User: The target is an NmrA family NAD(P)-binding protein from Burkholderia ubonensis.

Target sequence: DAPFAIGRVQGEIDRLVTGSGVAYTITRPNCFMQNFANFYADMIRAGALYLPQGDGKVSFVDVRDIAAVNAAILQRPDEHAGRTYDVTGGEALSNADVTARIGAALGRKIDYVAVSDDAAIASMRDAGMDAWSIDTLMSLSRLIAAGHAAAVSADVRTLLGRAPIAFERFVEDYVGSWR

Starting minibinder: MSEEFKKVAKEVKKLIKKEPGPPVFEPSIKEIQEKTDEAYKTAKKGDHLVIVSPPGKTLVYVVEEED

A model of the two together, with the target as the first chain:
Amino acid sequence: DAPFAIGRVQGEIDRLVTGSGVAYTITRPNCFMQNFANFYADMIRAGALYLPQGDGKVSFVDVRDIAAVNAAILQRPDEHAGRTYDVTGGEALSNADVTARIGAALGRKIDYVAVSDDAAIASMRDAGMDAWSIDTLMSLSRLIAAGHAAAVSADVRTLLGRAPIAFERFVEDYVGSWR
Amino acid sequence: MSEEFKKVAKEVKKLIKKEPGPPVFEPSIKEIQEKTDEAYKTAKKGDHLVIVSPPGKTLVYVVEEED
């Protein structure tokens, strides 16, 4: 069962593995903090982030925590057999929260503009994105806009013995991406 | 590696190939893979599938008995 089901194949893999009787561990990371420092960096540098996500909140997770969780599991797989973990950051943030925090670090205003679905699709087509990728990103955006990516999990703390990396620490570490 | 484990691992890898992942995740997926591959080199033995399922892209690490 893949509650974020934006990849239909991901649900099929989940059912195959959990129904199989083999030893497994599944992690389900939420959306990455690093997307703001790579894929969206040009929009942020230009002063505004345009996404079709309304005021939806996401418990963005740092990819460094995702990798650390993977390493912890790989070092002790037996301890995690049959477990599914939600790998999230420590707080749910809207895109407006994100742009405000990045802007504060930069000393300038960064806007979030909630665009329509049609405007977002047109922009992705103009950028040369294929139909499958557009459908996937729109499905994710609709889940975010509906509030379905906001849950905060304790699993990073359980697995790593520390709080997940805070968004402010991510911003501090990656501020060069927006200057 | 048991016969059932090999079969399931093969089917998971086959399914993963059907779904290339959205472009927004590609640079970060590569970073996750690179860091995880390093830990995977010293992973503890025993047949075990580790599935990593961020939105839109699945990764699999097949931990197996003796090299």

Model: Every structure and binding effect here is predicted by computer, not measured.

User: Trial 1 mutates the binder's Thr42 to Leu, Val52 to His and Pro54 to Trp. Does this raise, lower or preserve binding?

Model: It is predicted to lower it. Leu42 cannot make threonine's hydrogen bond to target Gln75. His52 trades packing on target Pro29 for hydrogen bonds to Thr27 and Asn70, while Trp54 keeps proline's partners. The lost bond and a polar ring at a formerly nonpolar contact may both hurt. The starting design remains the template.

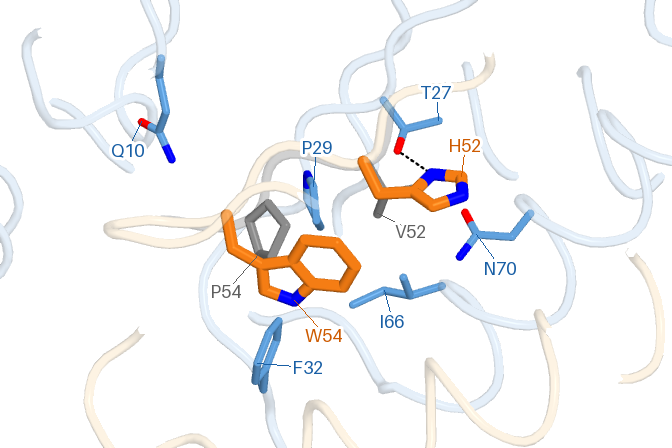
Pro54 to Trp and Val52 to His near target Thr27, Pro29, Phe32 and Asn70, with old side chains gray, new ones orange and target residues blue. Each close-up shows one of several predicted models, with close polar atoms joined by dashes; the text follows the consensus of the predictions, so the two can differ.

User: Trial 2, true or false: Pro22 to Trp with Thr36 to Met strengthens binding.

Model: False; predicted binding is essentially unchanged, so the template stays. In a binder loop, Trp22 extends proline's contact with target Thr136 to Leu137 and Leu140. Met36 still touches target Asn70 but loses the hydrogen bond. Gains and losses may cancel.

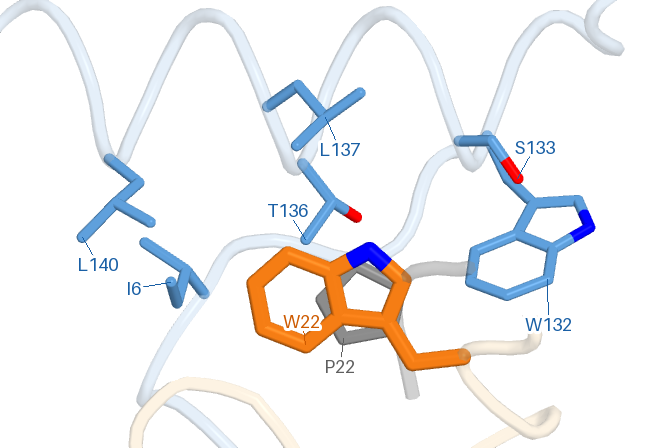
Pro22 to Trp beside target Thr136, Leu137 and Leu140.

User: In trial 3, how's binding affected by Ser53 to Trp and Lys57 to Gln?

Model: Negatively, the prediction says. Trp53 keeps the backbone pairing with target Thr27 and adds packing on Gln10, Asp14 and Ile26. However, binder positions 54 and 57 both lose their backbone hydrogen bonds to target Gln10, which the bulky ring may disturb.

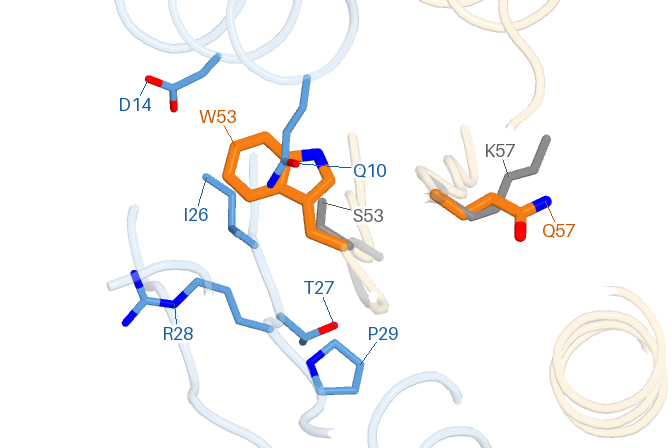
Ser53 to Trp and Lys57 to Gln near target Gln10, Asp14 and Ile26.

User: Trial 4 is Pro20 to Leu, Val52 to Phe and Ser53 to Ala. Does binding rise, fall or hold?

Model: It is expected to fall. Leu20 adds a backbone hydrogen bond to target Trp132, and Ala53 keeps the strand pairing. Phe52 leaves target Pro29 for Thr27, Asn70 and Leu74. As with histidine, a ring here gives up the Pro29 contact, suggesting a poor fit.

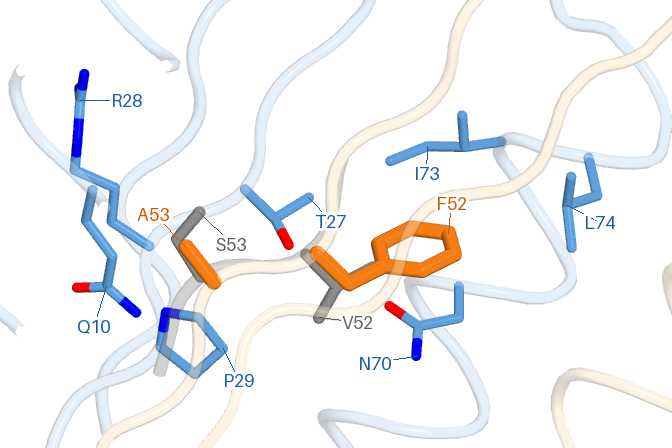
Val52 to Phe and Ser53 to Ala near target Thr27, Pro29, Asn70 and Leu74.

User: True or false for trial 5: Val8 to Ile, Ile29 to Asp and Ile32 to Asn improve binding.

Model: False; modelled binding gets weaker. Ile8 adds contact with target Leu16, but the binder's second helix loses its hold on target Phe32. Asp29 only grazes the target, and Asn32 leaves the target's Phe32, Val63 and Ile66 for Arg64 and Ala67. Polar side chains probably suit that hydrophobic patch poorly.

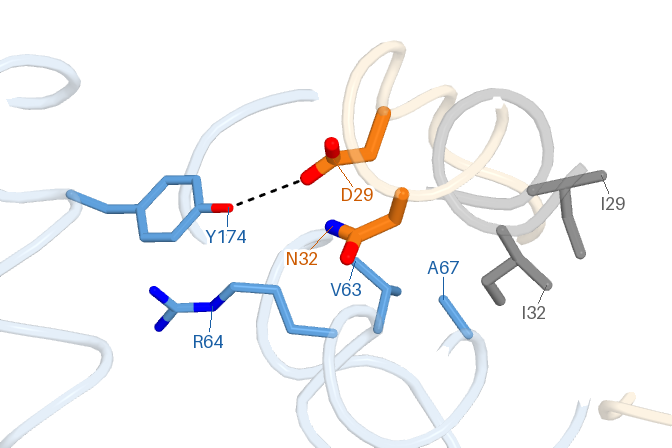
Ile32 to Asn and Ile29 to Asp near target Val63, Arg64 and Ala67, with the old binder overlaid on the new pose.

User: What do Val52 to Ile and Pro54 to Met do to binding in trial 6?

Model: They help, by prediction, and this becomes the template. Ile52 keeps target Pro29 and also reaches Asn70. Met54 retains the packing on target Pro29 and Phe32 and the backbone bond to Gln10. Binder Phe25 also gains contact with target Phe39. Modestly larger nonpolar side chains seem to fit this strand, though neither mutation is tested alone.

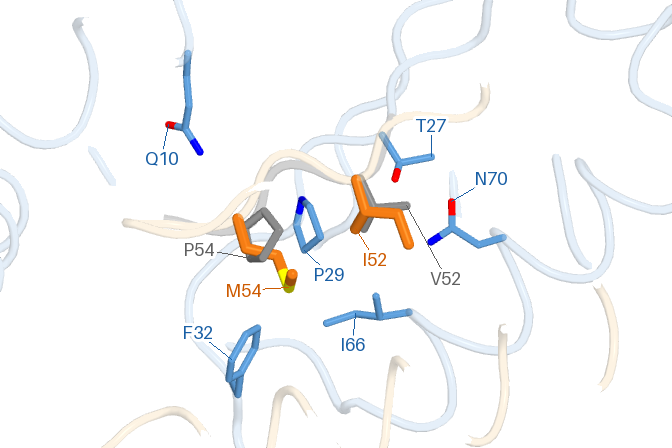
Pro54 to Met and Val52 to Ile near target Pro29, Phe32 and Asn70.

User: Trial 7 brings Val24 to Thr, Ala39 to Leu and Gly56 to Met. Is binding raised, lowered or preserved?

Model: Lowered, in the prediction. Thr24 puts a hydroxyl against valine's hydrophobic partners, target Phe39 and Leu137. Leu39 stays on target Ala71 but loses the backbone bond to Gln75. These changes may outweigh Met56's new packing on target Thr136 and Leu137.

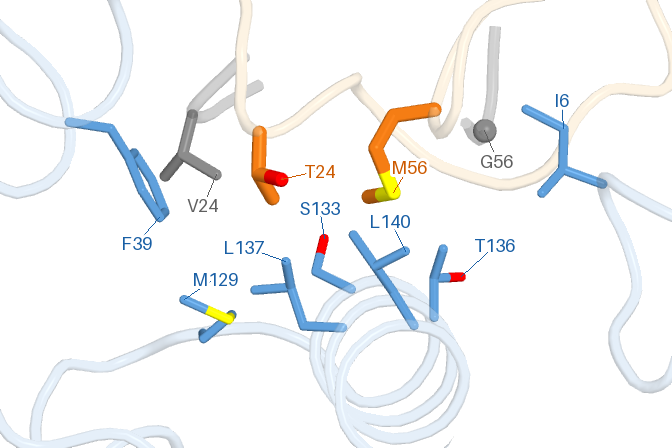
Val24 to Thr and Gly56 to Met near target Phe39, Thr136 and Leu137.

User: Trial 8, true or false: Glu19 to Leu, Pro27 to His and Ala43 to Asn strengthen binding.

Model: False; computed binding weakens. Leu19 adds target Ile6 to its Val9 contact, His27 settles against target Asn38, and Asn43 adds target Gln75 to Leu74. Binder Lys44 slips off target Pro77, but the contacts don't clearly explain the decline.

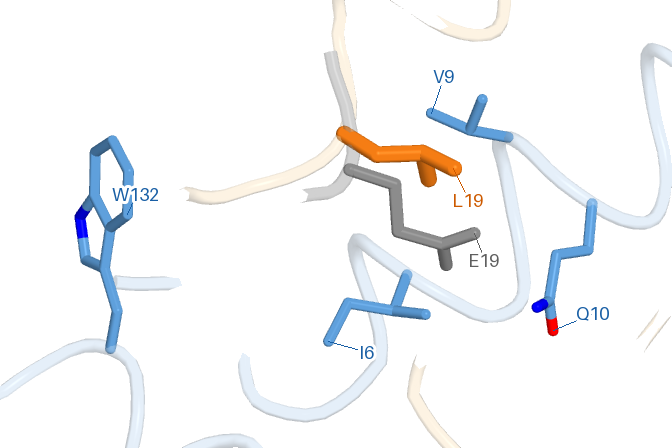
Glu19 to Leu beside target Ile6 and Val9.

User: How does binding respond in trial 9 to Pro22 to Leu, Thr36 to Val and Tyr40 to Phe?

Model: Positively, as modelled, making this the new template. Leu22 keeps target Trp132 and Thr136 and adds Ser133 and Leu137. Val36 rests on target Ala67 and Asn70, which threonine only brushes in the previous template. Phe40 stays on target Leu74. Closer nonpolar packing is a plausible cause, with the credit unresolved among the three.

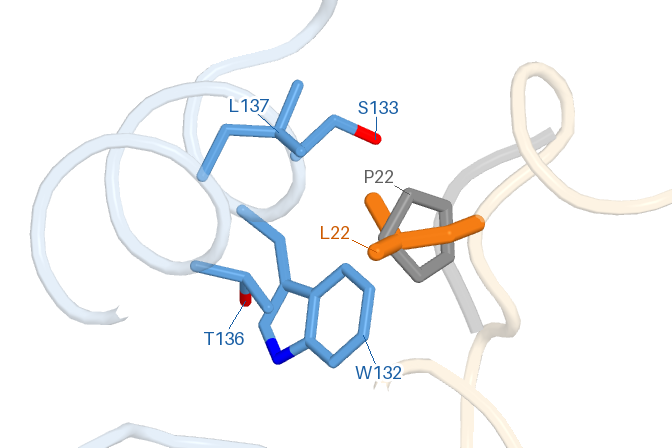
Pro22 to Leu against target Trp132, Ser133, Thr136 and Leu137.

User: Trial 10 is Phe5 to Ile, Glu19 to Ala and Lys35 to Arg. Does binding go up, down or nowhere?

Model: Far down, by prediction, with no reliable placement of the binder. In the template, these positions touch the target at Val22, at Ile6 and Val9, and at Ala67, respectively. Shortening the first two may remove packing, but no new contacts can be read.

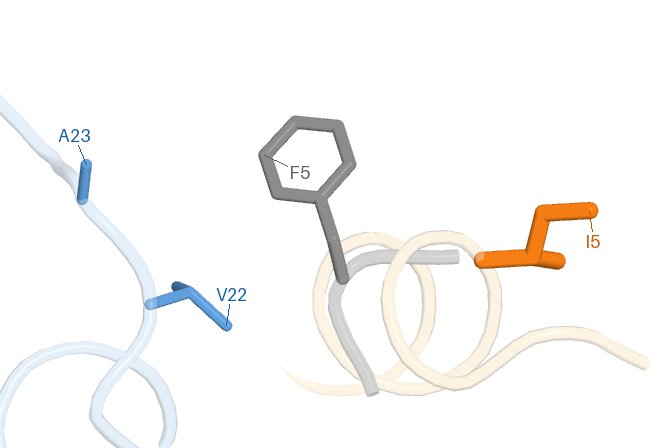
Phe5 to Ile near target Val22 and Ala23, with the variant overlaid on the template's pose.

User: True or false for trial 11: Glu4 to Leu with Leu22 to Ala tightens binding.

Model: False; predicted binding is much weaker, and the binder shifts. Leu4 loses target Val22. Ala22 gives up leucine's whole patch from target Trp132 to Leu137, and binder Phe25 comes off target Phe39 and Leu137. A methyl group may be too small to anchor this loop.

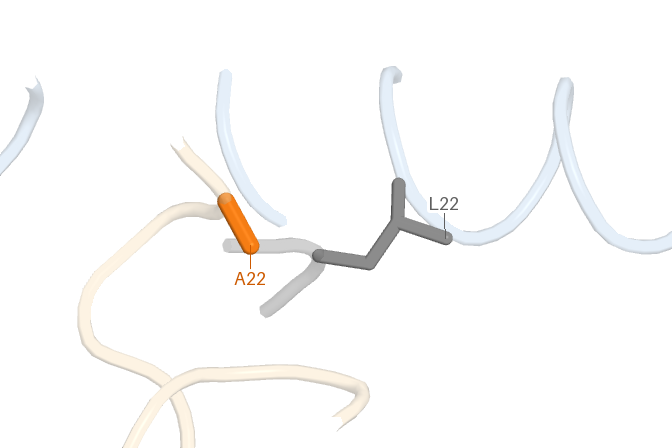
Leu22 to Ala, with the old binder overlaid on the new pose and no target residue near enough to show.

User: In trial 12, how's binding affected by Pro20 to Leu, Thr42 to Phe and Leu49 to Ala?

Model: Very negatively, according to the model. Leu20 still meets target Trp132, and Ala49 keeps its backbone pairing with target Ala23 and Thr25. Phe42 loses the hydrogen bond to target Gln75, as leucine does in trial 1. That may contribute, but the contacts hardly explain so large a drop.

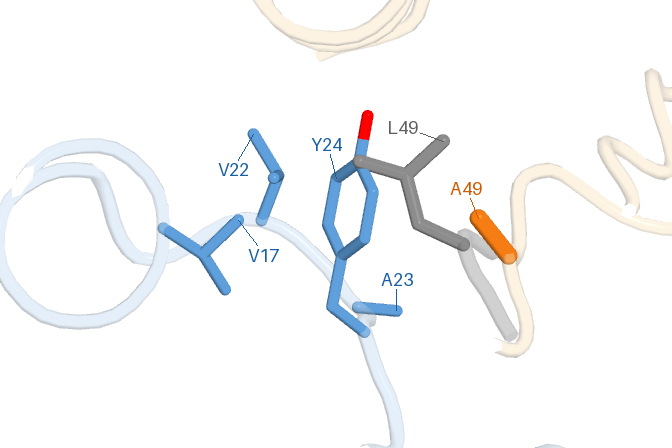
Leu49 to Ala near target Val17, Ala23 and Tyr24.

User: Trial 13 pairs Glu4 to Tyr with Val36 to Ile. Do they raise, lower or preserve binding?

Model: They sharply lower predicted binding, leaving no trustworthy pose. The template's Glu4 touches target Val22, and its Val36 touches target Ala67 and Asn70. Since methionine is tolerated at 36 in trial 2, size alone is a doubtful explanation. Both trials replacing Glu4 fare badly, though neither isolates it.

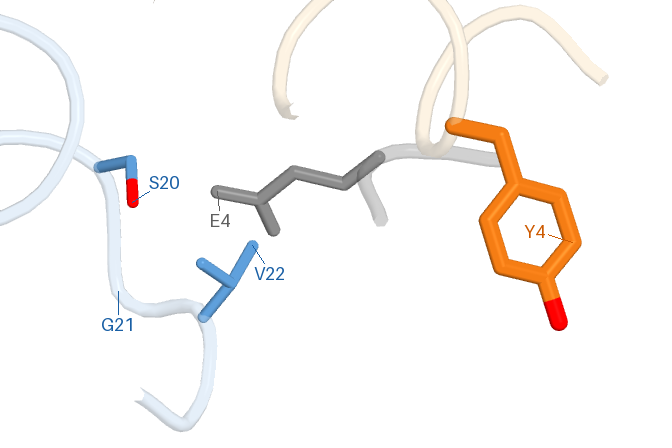
Glu4 to Tyr near target Ser20, Gly21 and Val22, with the variant overlaid on the template's pose.

User: Trial 14, true or false: Leu15 to Asn and Phe25 to Tyr strengthen binding.

Model: False; expected binding drops steeply, and the complex cannot be modelled with confidence. The template's Leu15 lies against target Glu12 and Ile13, while Phe25 nestles among target Phe32, Asn35, Phe39, Leu137 and Leu140. Both mutations bring polar groups to largely nonpolar contacts, where shedding water is probably costly.

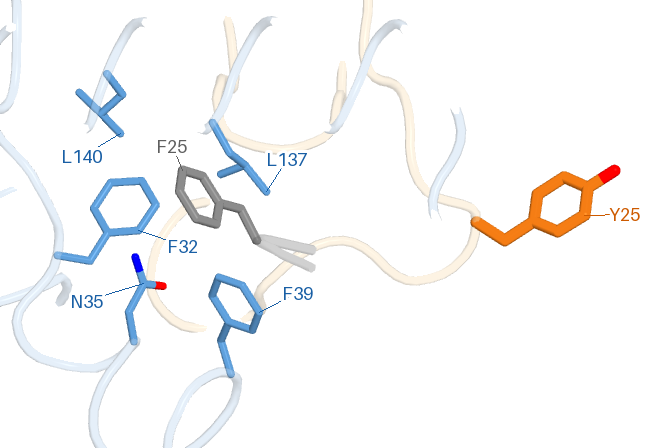
Phe25 to Tyr among target Phe32, Phe39, Leu137 and Leu140, with the variant overlaid on the template's pose.

User: What happens to binding in trial 15, with Phe25 to Tyr, Ser28 to Thr and Ala39 to Val?

Model: It suffers badly in the prediction. Tyr25 only skims target Asn35 and Leu140, supporting the idea that this pocket disfavors a hydroxyl. Thr28 loses the hydrogen bond to target Asn38. Val39 packs more widely but, like leucine there, loses the backbone bond to target Gln75.

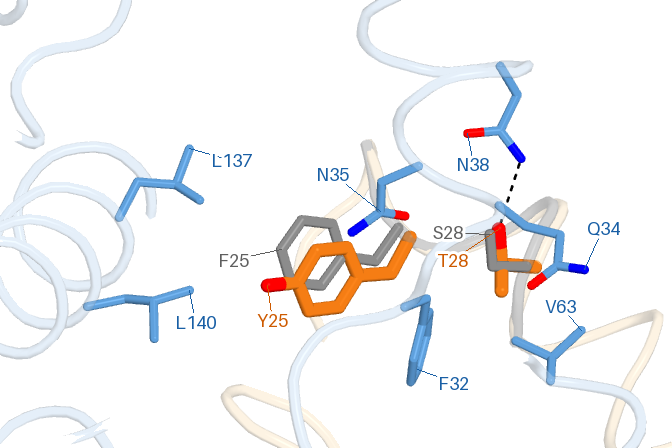
Phe25 to Tyr and Ser28 to Thr near target Phe32, Asn35, Asn38 and Leu140.

User: Trial 16 is Leu15 to Ile and Glu31 to Leu. Is binding stronger, weaker or preserved?

Model: Preserved, as computed, so the template stays. Ile15 keeps target Glu12 and Ile13, and Leu31 keeps target Val63. Binder Lys18 gains a salt bridge to target Glu12, while binder Lys44 loses its backbone bond to target Leu74, perhaps evening things out.

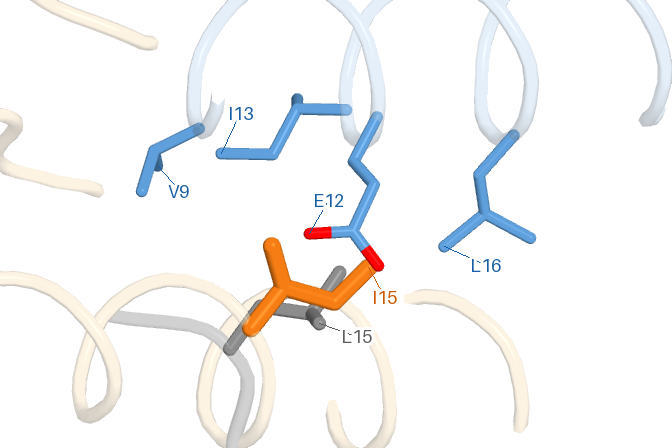
Leu15 to Ile beside target Glu12 and Ile13.

User: True or false for trial 17: Val24 to Pro with Ser28 to Ala improves binding.

Model: False; predicted binding is about the same. Pro24 stays on target Phe39 and swaps Leu137 for Met129, still a nonpolar contact. Ala28 keeps target Phe32 without the hydrogen bond to Asn38, so that bond appears dispensable here.

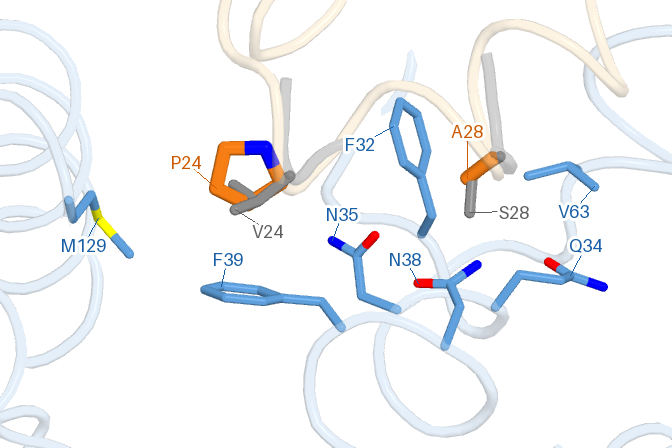
Ser28 to Ala and Val24 to Pro near target Phe32, Asn38, Phe39 and Met129.

User: Which design comes out best?

Model: The trial 9 template, which is predicted to bind better than the start and has a confidently modelled interface. It carries Pro22 to Leu, Thr36 to Val, Tyr40 to Phe, Val52 to Ile and Pro54 to Met.

Final sequence: MSEEFKKVAKEVKKLIKKEPGLPVFEPSIKEIQEKVDEAFKTAKKGDHLVIISMPGKTLVYVVEEED

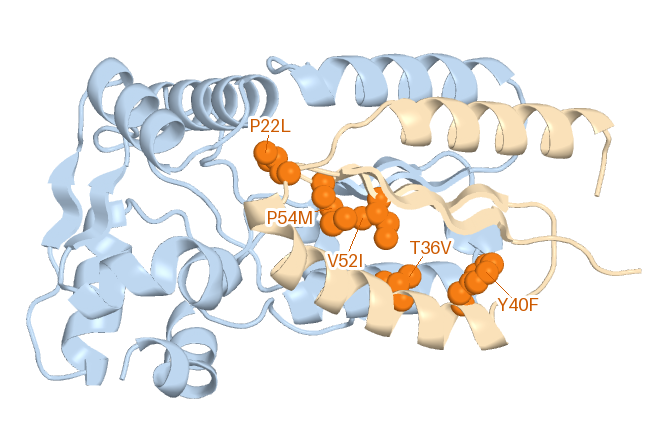
The final complex, with the target pale blue, the binder pale orange and side chains that differ from the start as orange spheres.

User: What does this target want from a binder?

Model: The predictions favor a paired strand surrounded by close nonpolar packing, though every trial combines mutations, so single preferences are inferences. Binder residues 49, 51 and 53 pair through their backbones with target Ala23, Thr25 and Thr27. Medium-sized Ile52 and Met54 cover target Pro29.

Binder Phe25, Ile29 and Ile32 supply hydrophobic side chains around target Phe32, and Leu22 covers the target helix at Thr136 and Leu137. Positions 15 and 24 also favor nonpolar residues, while Val36 suits target Ala67 and Asn70, and Phe40 suits target Leu74. Small Ala39 and polar Thr42 keep the hydrogen bonds to target Gln75.

The predictions argue against rings at binder position 52, tryptophan at 53, alanine at 22, tyrosine at 25, polar residues at 29 and 32, larger side chains at 39, hydrophobic replacements for Thr42 and, more tentatively, replacing Glu4.